# A nanobody interface with the FAD assembly factor SdhE

The target was SdhE from a gammaproteobacterium, a small protein that helps attach FAD to succinate dehydrogenase.

Target sequence: MSSPAAEYSELKWRCRRGMLELDILLNDYLDRHYATMSHEQGALFSEVLDYPDQVLLDLLLGNMQSSDVRVNSMITEIQKINQP

Starting nanobody (VHH), numbered sequentially along the chain: QVQLVESGGGLVQAGGSLRLSCAVSGRLPRSPQTGWFRQAPGKEREFVATIMSKYGVLLYADSVKGRFTISRDTAKNMVFLQMNSLKIEDTALYYCAVINGDLDSMSTSAEDYDYWGQGTQVTVSS

Here is the predicted structure of the unmutated complex.
């Protein structure tokens, strides 16, 4: 069995994209949600982290959408991090 | 050869809905980009929507955002355009098109699309 700490560290590492905008949004989302993520939400976040940096940035900026409503909902939650 | 067959066009009242289908056959690249364009009489062909198959990401023209939805069935190699809240200005000949190549970026320019269907007419009446 993987421990929660090991799983968090793996996801946290994958949030480092080398782009300040992405790094801030992805890391803040993970830290706010990790403790309450279901297995399905974690798997979906892992799939989103597999997108190329430019695709992920365009989704987060609202320039593109996903055909998967679950991905779009997650993108919306990631976008909320810096909103009042 | 890549072949595209559109279907689902017709006459509909303003506020109504139509669903267009595009069956794509033949030898395609591994990550095709399929788009919808439309052309009203006397106007230039304009971009409507596109989908990049590899990641399932979508791009819409501003004029159709929130009303139209592009989707695909990868098992059947089909792309759909669900058109809701139709307006008279949506009246046009609708084409599906495919880029014959692996791109990492989306294209809204008709010049970048290599294969085209014959089009299906959508007519929206008041």
């Amino acid at each position: 069995m993987s421990s929660p700490a090991a799983e968090y560290s793996e996801l946290k590492w994958r949030c480092r994209r080398g782009m300040l905008e992405l790094d801030i949004l992805l890391n803040d989302y993970l830290d706010r949600h990790y403790a309450t993520m279901s297995h399905e939400q974690g798997a979906l976040f892992s799939e989103v982290l597999d997108y190329p940096d430019q695709v992920l940035l365009d989704l987060l900026l609202g320039n593109m959408q996903s055909s998967d409503v679950r991905v779009n909902s997650m993108i919306t939650e990631i976008q909320k991090i810096n909103q009042p | 050869q890549v072949q595209l067959v559109e279907s689902g066009g017709g006459l509909v009242q303003a506020g109504g809905s139509l669903r267009l289908s595009c069956a794509v056959s033949g030898r395609l690249p591994r990550s095709p980009q399929t788009g919808w364009f439309r052309q009203a009489p006397g106007k230039e062909r304009e971009f409507v929507a596109t989908i990049m198959s590899k990641y399932g990401v979508l791009l819409y023209a501003d004029s159709v955002k929130g009303r139209f939805t592009i989707s695909r069935d990868t098992a059947k190699n089909m792309v759909f355009l669900q058109m809701n809240s139709l307006k008279i200005e949506d009246t046009a000949l609708y084409y599906c098109a495919v880029i014959n190549g692996d791109l990492d970026s989306m294209s809204t320019s008709a010049e970048d699309y290599d294969y085209w269907g014959q089009g299906t007419q959508v007519t929206v009446s008041s």

The site comprised target Q54, V55, D58 and L59 in helical segments, and Y51, P52 and N63 to S67 in loops. All structures and outcomes here are unverified predictions from a structural model. Each mutant was made from, and compared with, the best design so far, called the baseline.

## CDR2 along the target loops

The first mutant combined V57L and L58V in the binder's CDR2. V57 had packed against target V55, L59 and M64, while L58 lay on target S66 and S67, its backbone hydrogen-bonded to that of Q65. Incorporating the pair reduced predicted affinity. No reliable pose emerged, so any effect of the longer side chain at 57 could not be separated from that of the shorter one at 58.

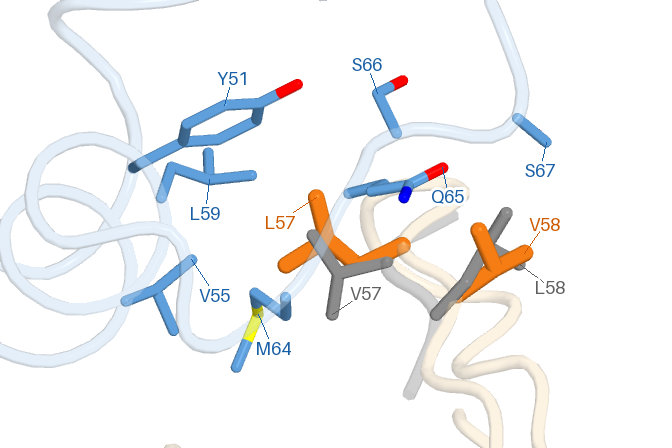
V57L and L58V near target V55, L59, M64 and Q65 to S67, with old side chains gray, new ones orange and target residues blue. Here and below, any dashes link polar atoms that lie close in one sampled model; a bond that most other predictions lack is treated as absent in the text.

Next came G56P with V57R. Binder G56 had hydrogen-bonded through its backbone to target S67, and V57 occupied the hydrophobic patch. Relative to the baseline, predicted affinity was greatly lowered, and the binder could not be placed with confidence. Proline restricts the backbone and lacks an amide hydrogen, while arginine brings charge to a nonpolar surface; either could have been responsible.

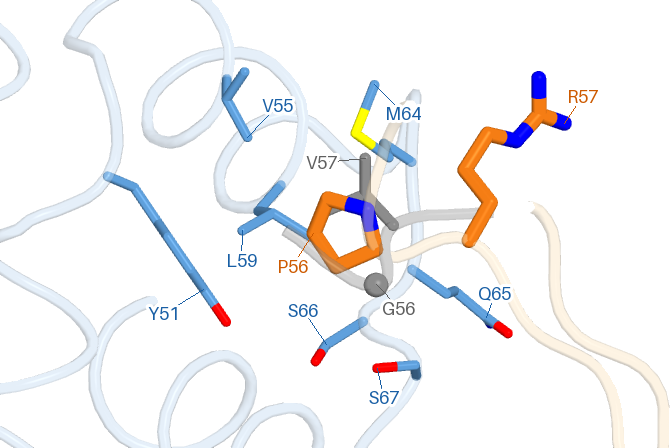
G56P and V57R beside target V55, L59, M64 and S67.

Y55H and G56R altered the tyrosine resting on target Y51 and P52 and the glycine bonded to target S67. When they were introduced, modelled binding was severely impaired. The pose was uncertain, perhaps because arginine crowded the close backbone approach or histidine offered less nonpolar surface.

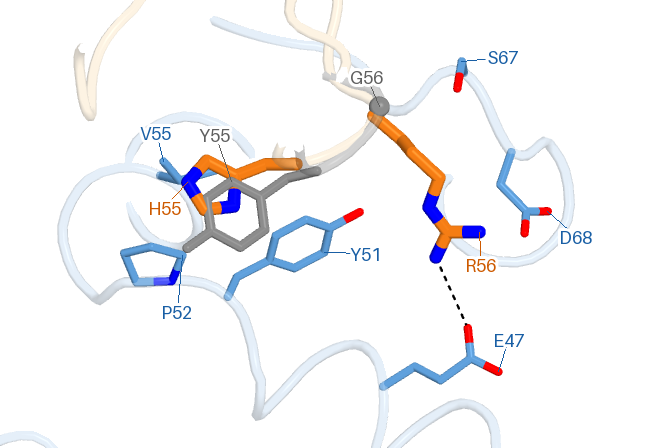
Y55H and G56R near target Y51, P52 and S67.

## CDR3 and CDR2 around target M64

In CDR3, S105T and M106L replaced a serine with no steady contact and a methionine lying against target M64. Incorporating them boosted predicted affinity. T105 formed a hydrogen bond to target D58, and L106 kept the M64 contact. The new bond or leucine's lower flexibility may have helped, and both changes entered the baseline.

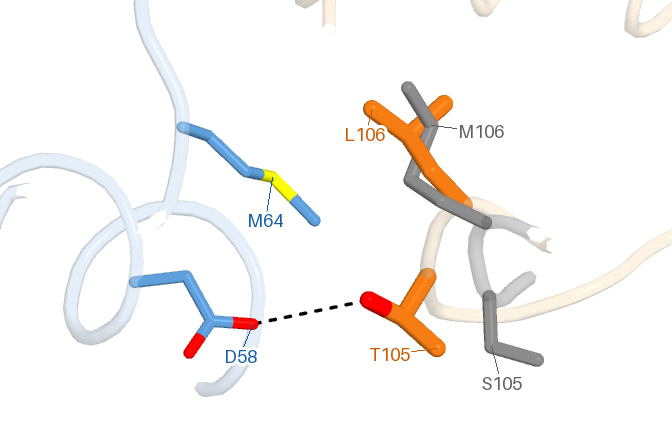
S105T and M106L with target D58 and M64.

G56A and L58I affected the binder residues running alongside target Q65 to S67. Computed affinity was lowered. A56 still bonded to S67 and added a hydrogen bond to S66, and binder D104 settled on target P52. I58 kept its backbone bond but packed only on S67, suggesting that branching near the backbone covered this loop less well, although alanine may also have cost something.

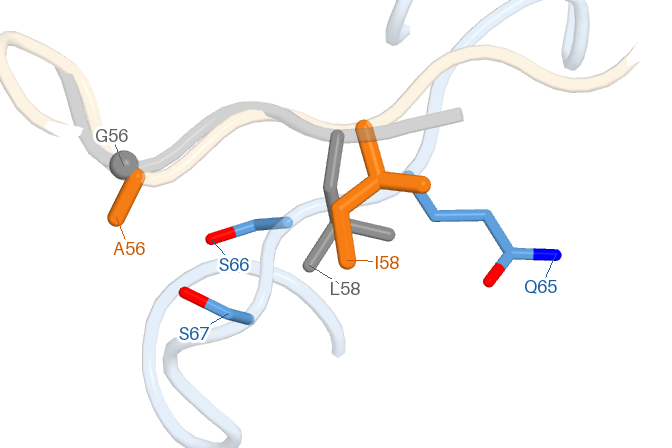
G56A and L58I along target Q65, S66 and S67.

V57F and T105H enlarged the valine touching target L59 and M64 and the threonine bonded to target D58. With these introduced, predicted binding was badly impaired. No dependable pose remained, plausibly because one or both rings were too bulky.

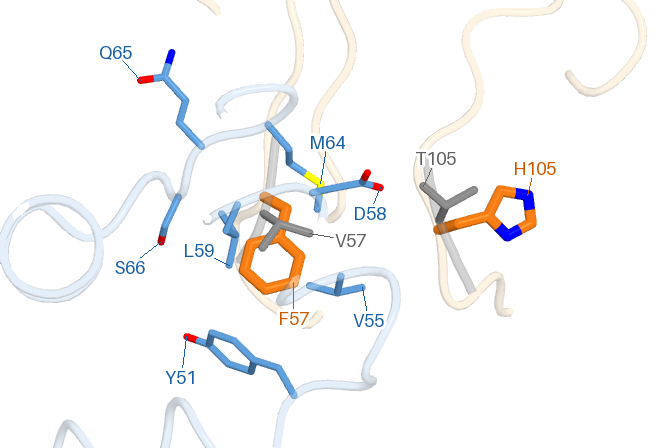
V57F and T105H near target V55, D58, L59 and M64.

## CDR2 between target Y51 and S67

Y55K and L58M changed the residues packed on target Y51 and P52 and on target Q65 to S67, respectively. Incorporating both sharply reduced predicted affinity. The model found no convincing arrangement, leaving the cause unclear, though lysine did put a charge against two largely nonpolar rings.

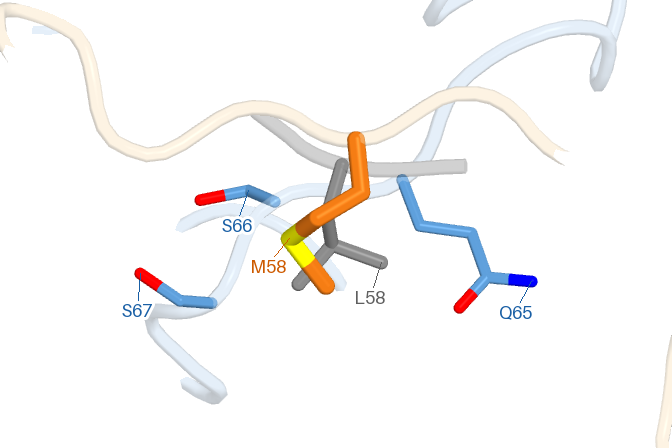
L58M beside target Q65, S66 and S67.

The following mutant carried G56N and L58G, at the positions whose backbones bonded to target S67 and Q65. Its modelled affinity fell far below the baseline, and its placement was unresolved. Glycine at 58 removed the side chain covering the loop, and asparagine may have crowded position 56.

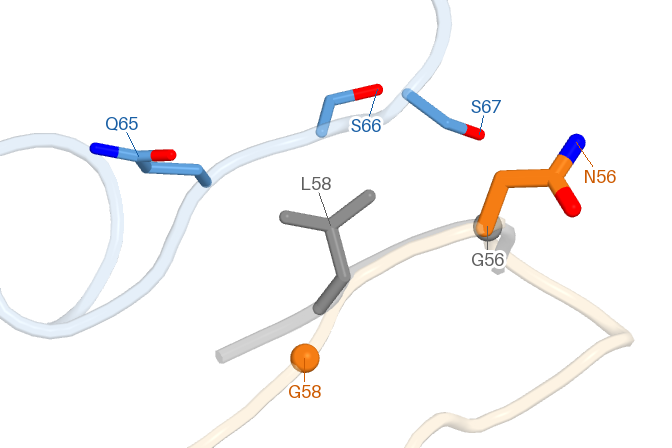
G56N and L58G against target Q65 to S67.

S53W, Y55L and L58M were made together. Binder S53 had no steady contact, Y55 touched target Y51 and P52, and L58 covered target Q65 to S67. The predicted result was improved binding. W53 made no lasting contact, L55 touched only Y51, M58 preserved leucine's interactions, and binder L59 gained packing on target M64. The loop may have seated better as a whole, and methionine alone evidently did not explain the earlier loss with Y55K. All three changes were carried forward.

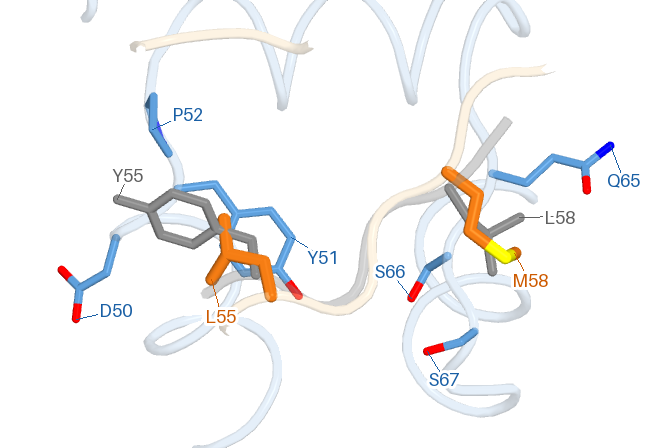
Y55L and L58M with target Y51, P52 and Q65 to S67.

M58L and D104T replaced the methionine along target Q65 to S67 and an aspartate that grazed target P52, Q54 and V55. Incorporating them reduced computed affinity. L58 missed S66, T104 remained marginal, and binder V57 and L59 both lost target M64. Binder T105 regained its lapsed bond to target D58, but this apparently did not offset the lost packing.

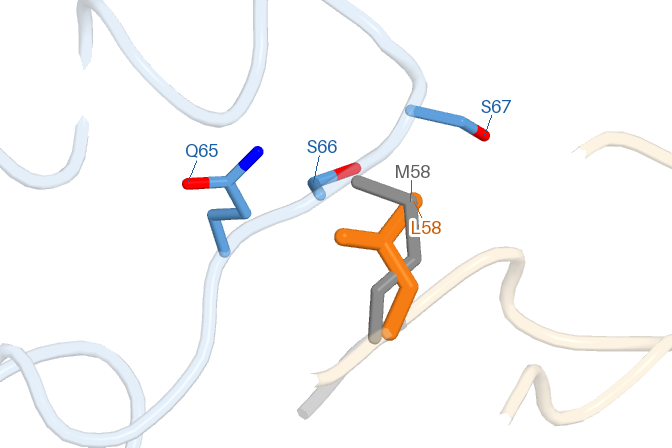
M58L next to target Q65, S66 and S67.

## CDR1 and the interface margins

P29A and Q33A trimmed CDR1 residues that had no steady contact with the target. Relative to the baseline, predicted affinity was raised. Neither alanine engaged the target, but binder M52 now packed on target V55, suggesting an indirect effect through the neighbouring loops. Both changes were retained.

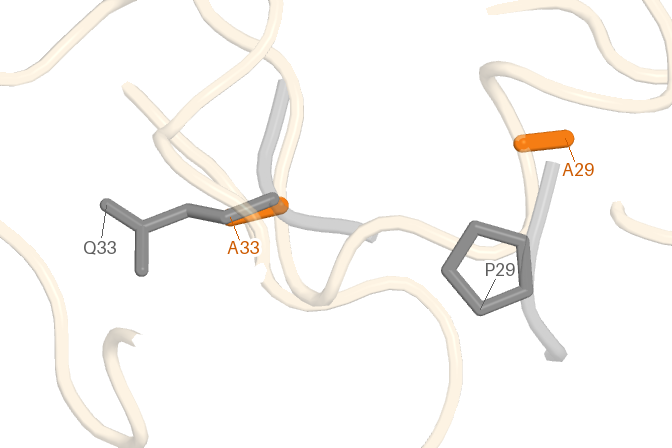
P29A and Q33A, with the old binder laid onto the new pose and no target residue near enough to draw.

L55K, D104E and T108S involved the leucine on target Y51, the aspartate now resting on target P52, and a threonine without steady contact. When they were introduced, modelled binding was impaired. K55 still packed on Y51, which binder V57 also reached, and S108 stayed unengaged. E104 only brushed target P52 and V55, so the longer acid may have fitted less well.

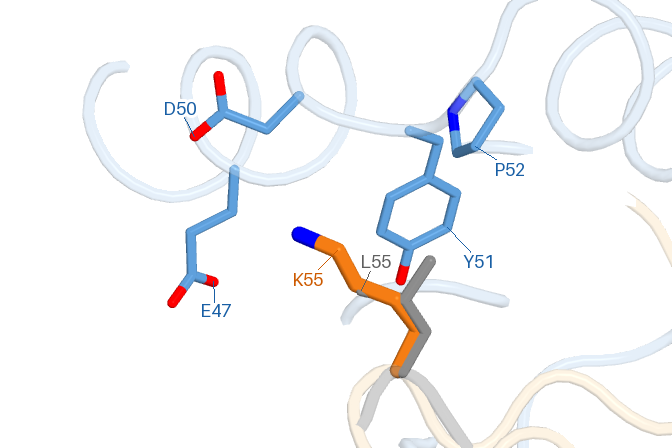
L55K near target E47, D50, Y51 and P52.

T34R, in CDR1, was paired with T108S; neither threonine consistently touched the target. Incorporating them left predicted affinity about the same. The replacements made no steady contacts either, consistent with tolerant positions outside the interface, and they were not kept.

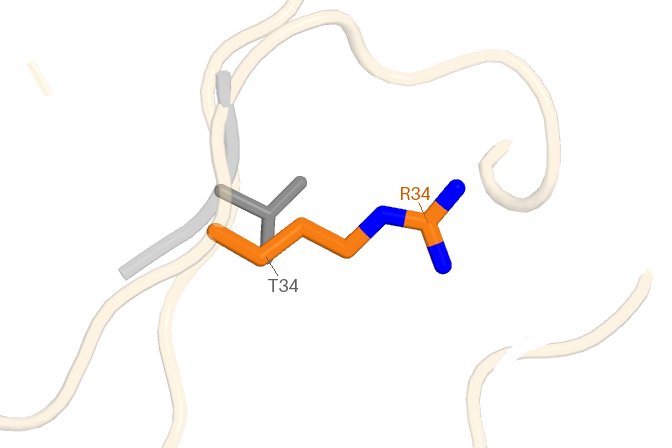
T34R, with no target residue close enough to be drawn.

## CDR3 and CDR2 around target P52 and V55

L103V and D104E changed a leucine without steady contact and the aspartate on target P52. Computed affinity was markedly lowered. V103 remained unengaged and E104 hardly reached P52, while binder M58 lost target S66 and framework Y60 lost target Q65. These distant losses suggested that disturbing CDR3 had shifted the whole binder.

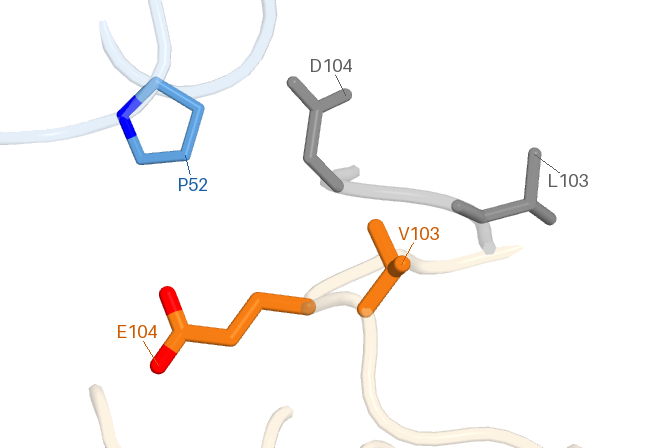
L103V and D104E with target P52.

L28I, L55Y and M58L altered a noncontacting CDR1 residue and restored the original residues facing target Y51 and Q65 to S67. With these in place, predicted binding was impaired. I28 made no steady contact, Y55 recovered target P52, and L58 matched methionine's interactions. The contacts did not explain the decline.

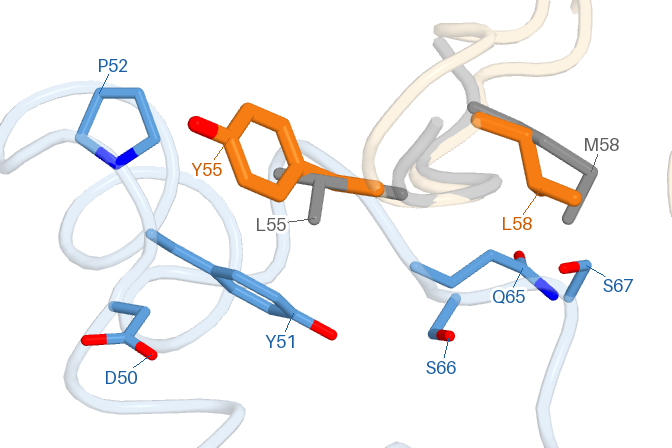
L55Y and M58L beside target Y51, P52 and Q65 to S67.

V57F, D104L and L106M replaced the valine on target V55, L59 and M64, the aspartate on target P52, and the leucine on target M64. Incorporating them greatly reduced predicted affinity, and no trustworthy pose was obtained. Methionine at 106 had been compatible with the starting pose, so phenylalanine's bulk or the loss of aspartate was the likelier cause.

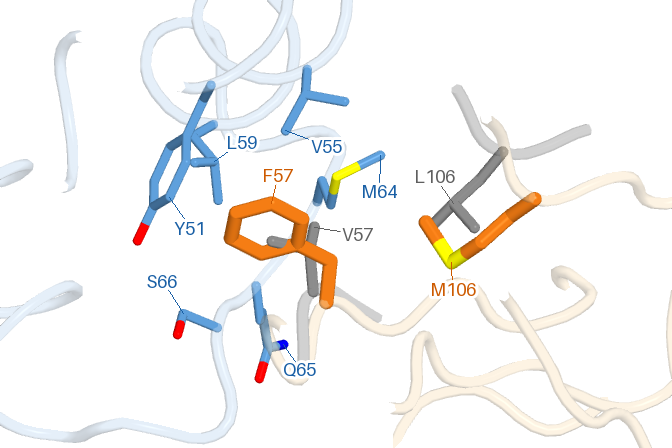
V57F and L106M near target V55, L59 and M64.

M52D and T105A changed the methionine on target V55 and a threonine that by then only skimmed target Q54, V55, D58 and M64. Modelled affinity dropped steeply. Neither new residue held a contact. Replacing nonpolar packing with a charge, near a helix already bearing the acidic target D58, was a plausible cause, though alanine may have contributed.

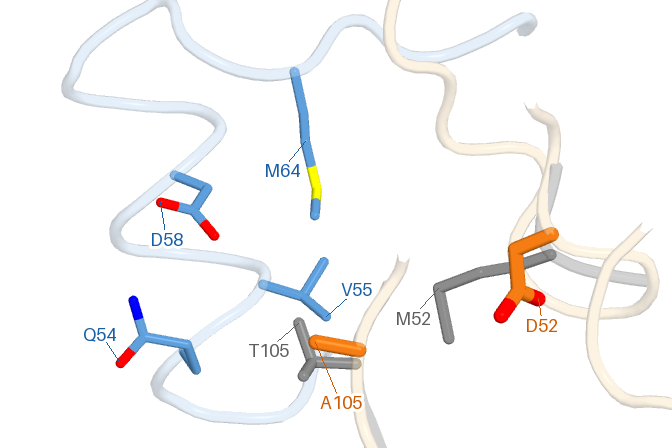
M52D and T105A with target Q54, V55, D58 and M64.

## The whole interface

The best design carried P29A, Q33A, S53W, Y55L, L58M, S105T and M106L. It was predicted to bind far better than the starting nanobody, with moderate confidence in its interface.

Final sequence: QVQLVESGGGLVQAGGSLRLSCAVSGRLARSPATGWFRQAPGKEREFVATIMWKLGVMLYADSVKGRFTISRDTAKNMVFLQMNSLKIEDTALYYCAVINGDLDTLSTSAEDYDYWGQGTQVTVSS

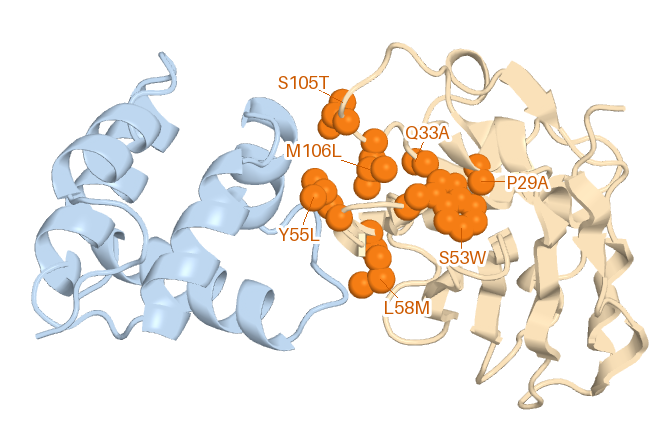
The final complex, with the target pale blue, the binder pale orange and side chains differing from the start as orange spheres.

Because changes always came in groups, preferences at single positions remained inferences. The predictions favored a CDR2 backbone hydrogen-bonded to target S67 and Q65, with glycine at binder position 56, an unbranched methionine at 58 covering the loop, and framework Y60 against Q65. They also favored nonpolar cover for target V55, L59 and M64, supplied by a compact valine at binder position 57 and by binder M52, L59 and L106. At the margins, the preferred design had leucine at 55 on target Y51, aspartate at 104 on target P52, threonine at 105 near target D58, and small side chains at 29 and 33.

The predictions argued against any side chain at binder position 56, larger residues at 57, charge at 52 or 55, shortening at 58, and replacement of D104. Added hydrogen bonds did not rescue mutants that lost packing, so the model appeared to favor close nonpolar fit around the backbone pairing above extra polar contacts.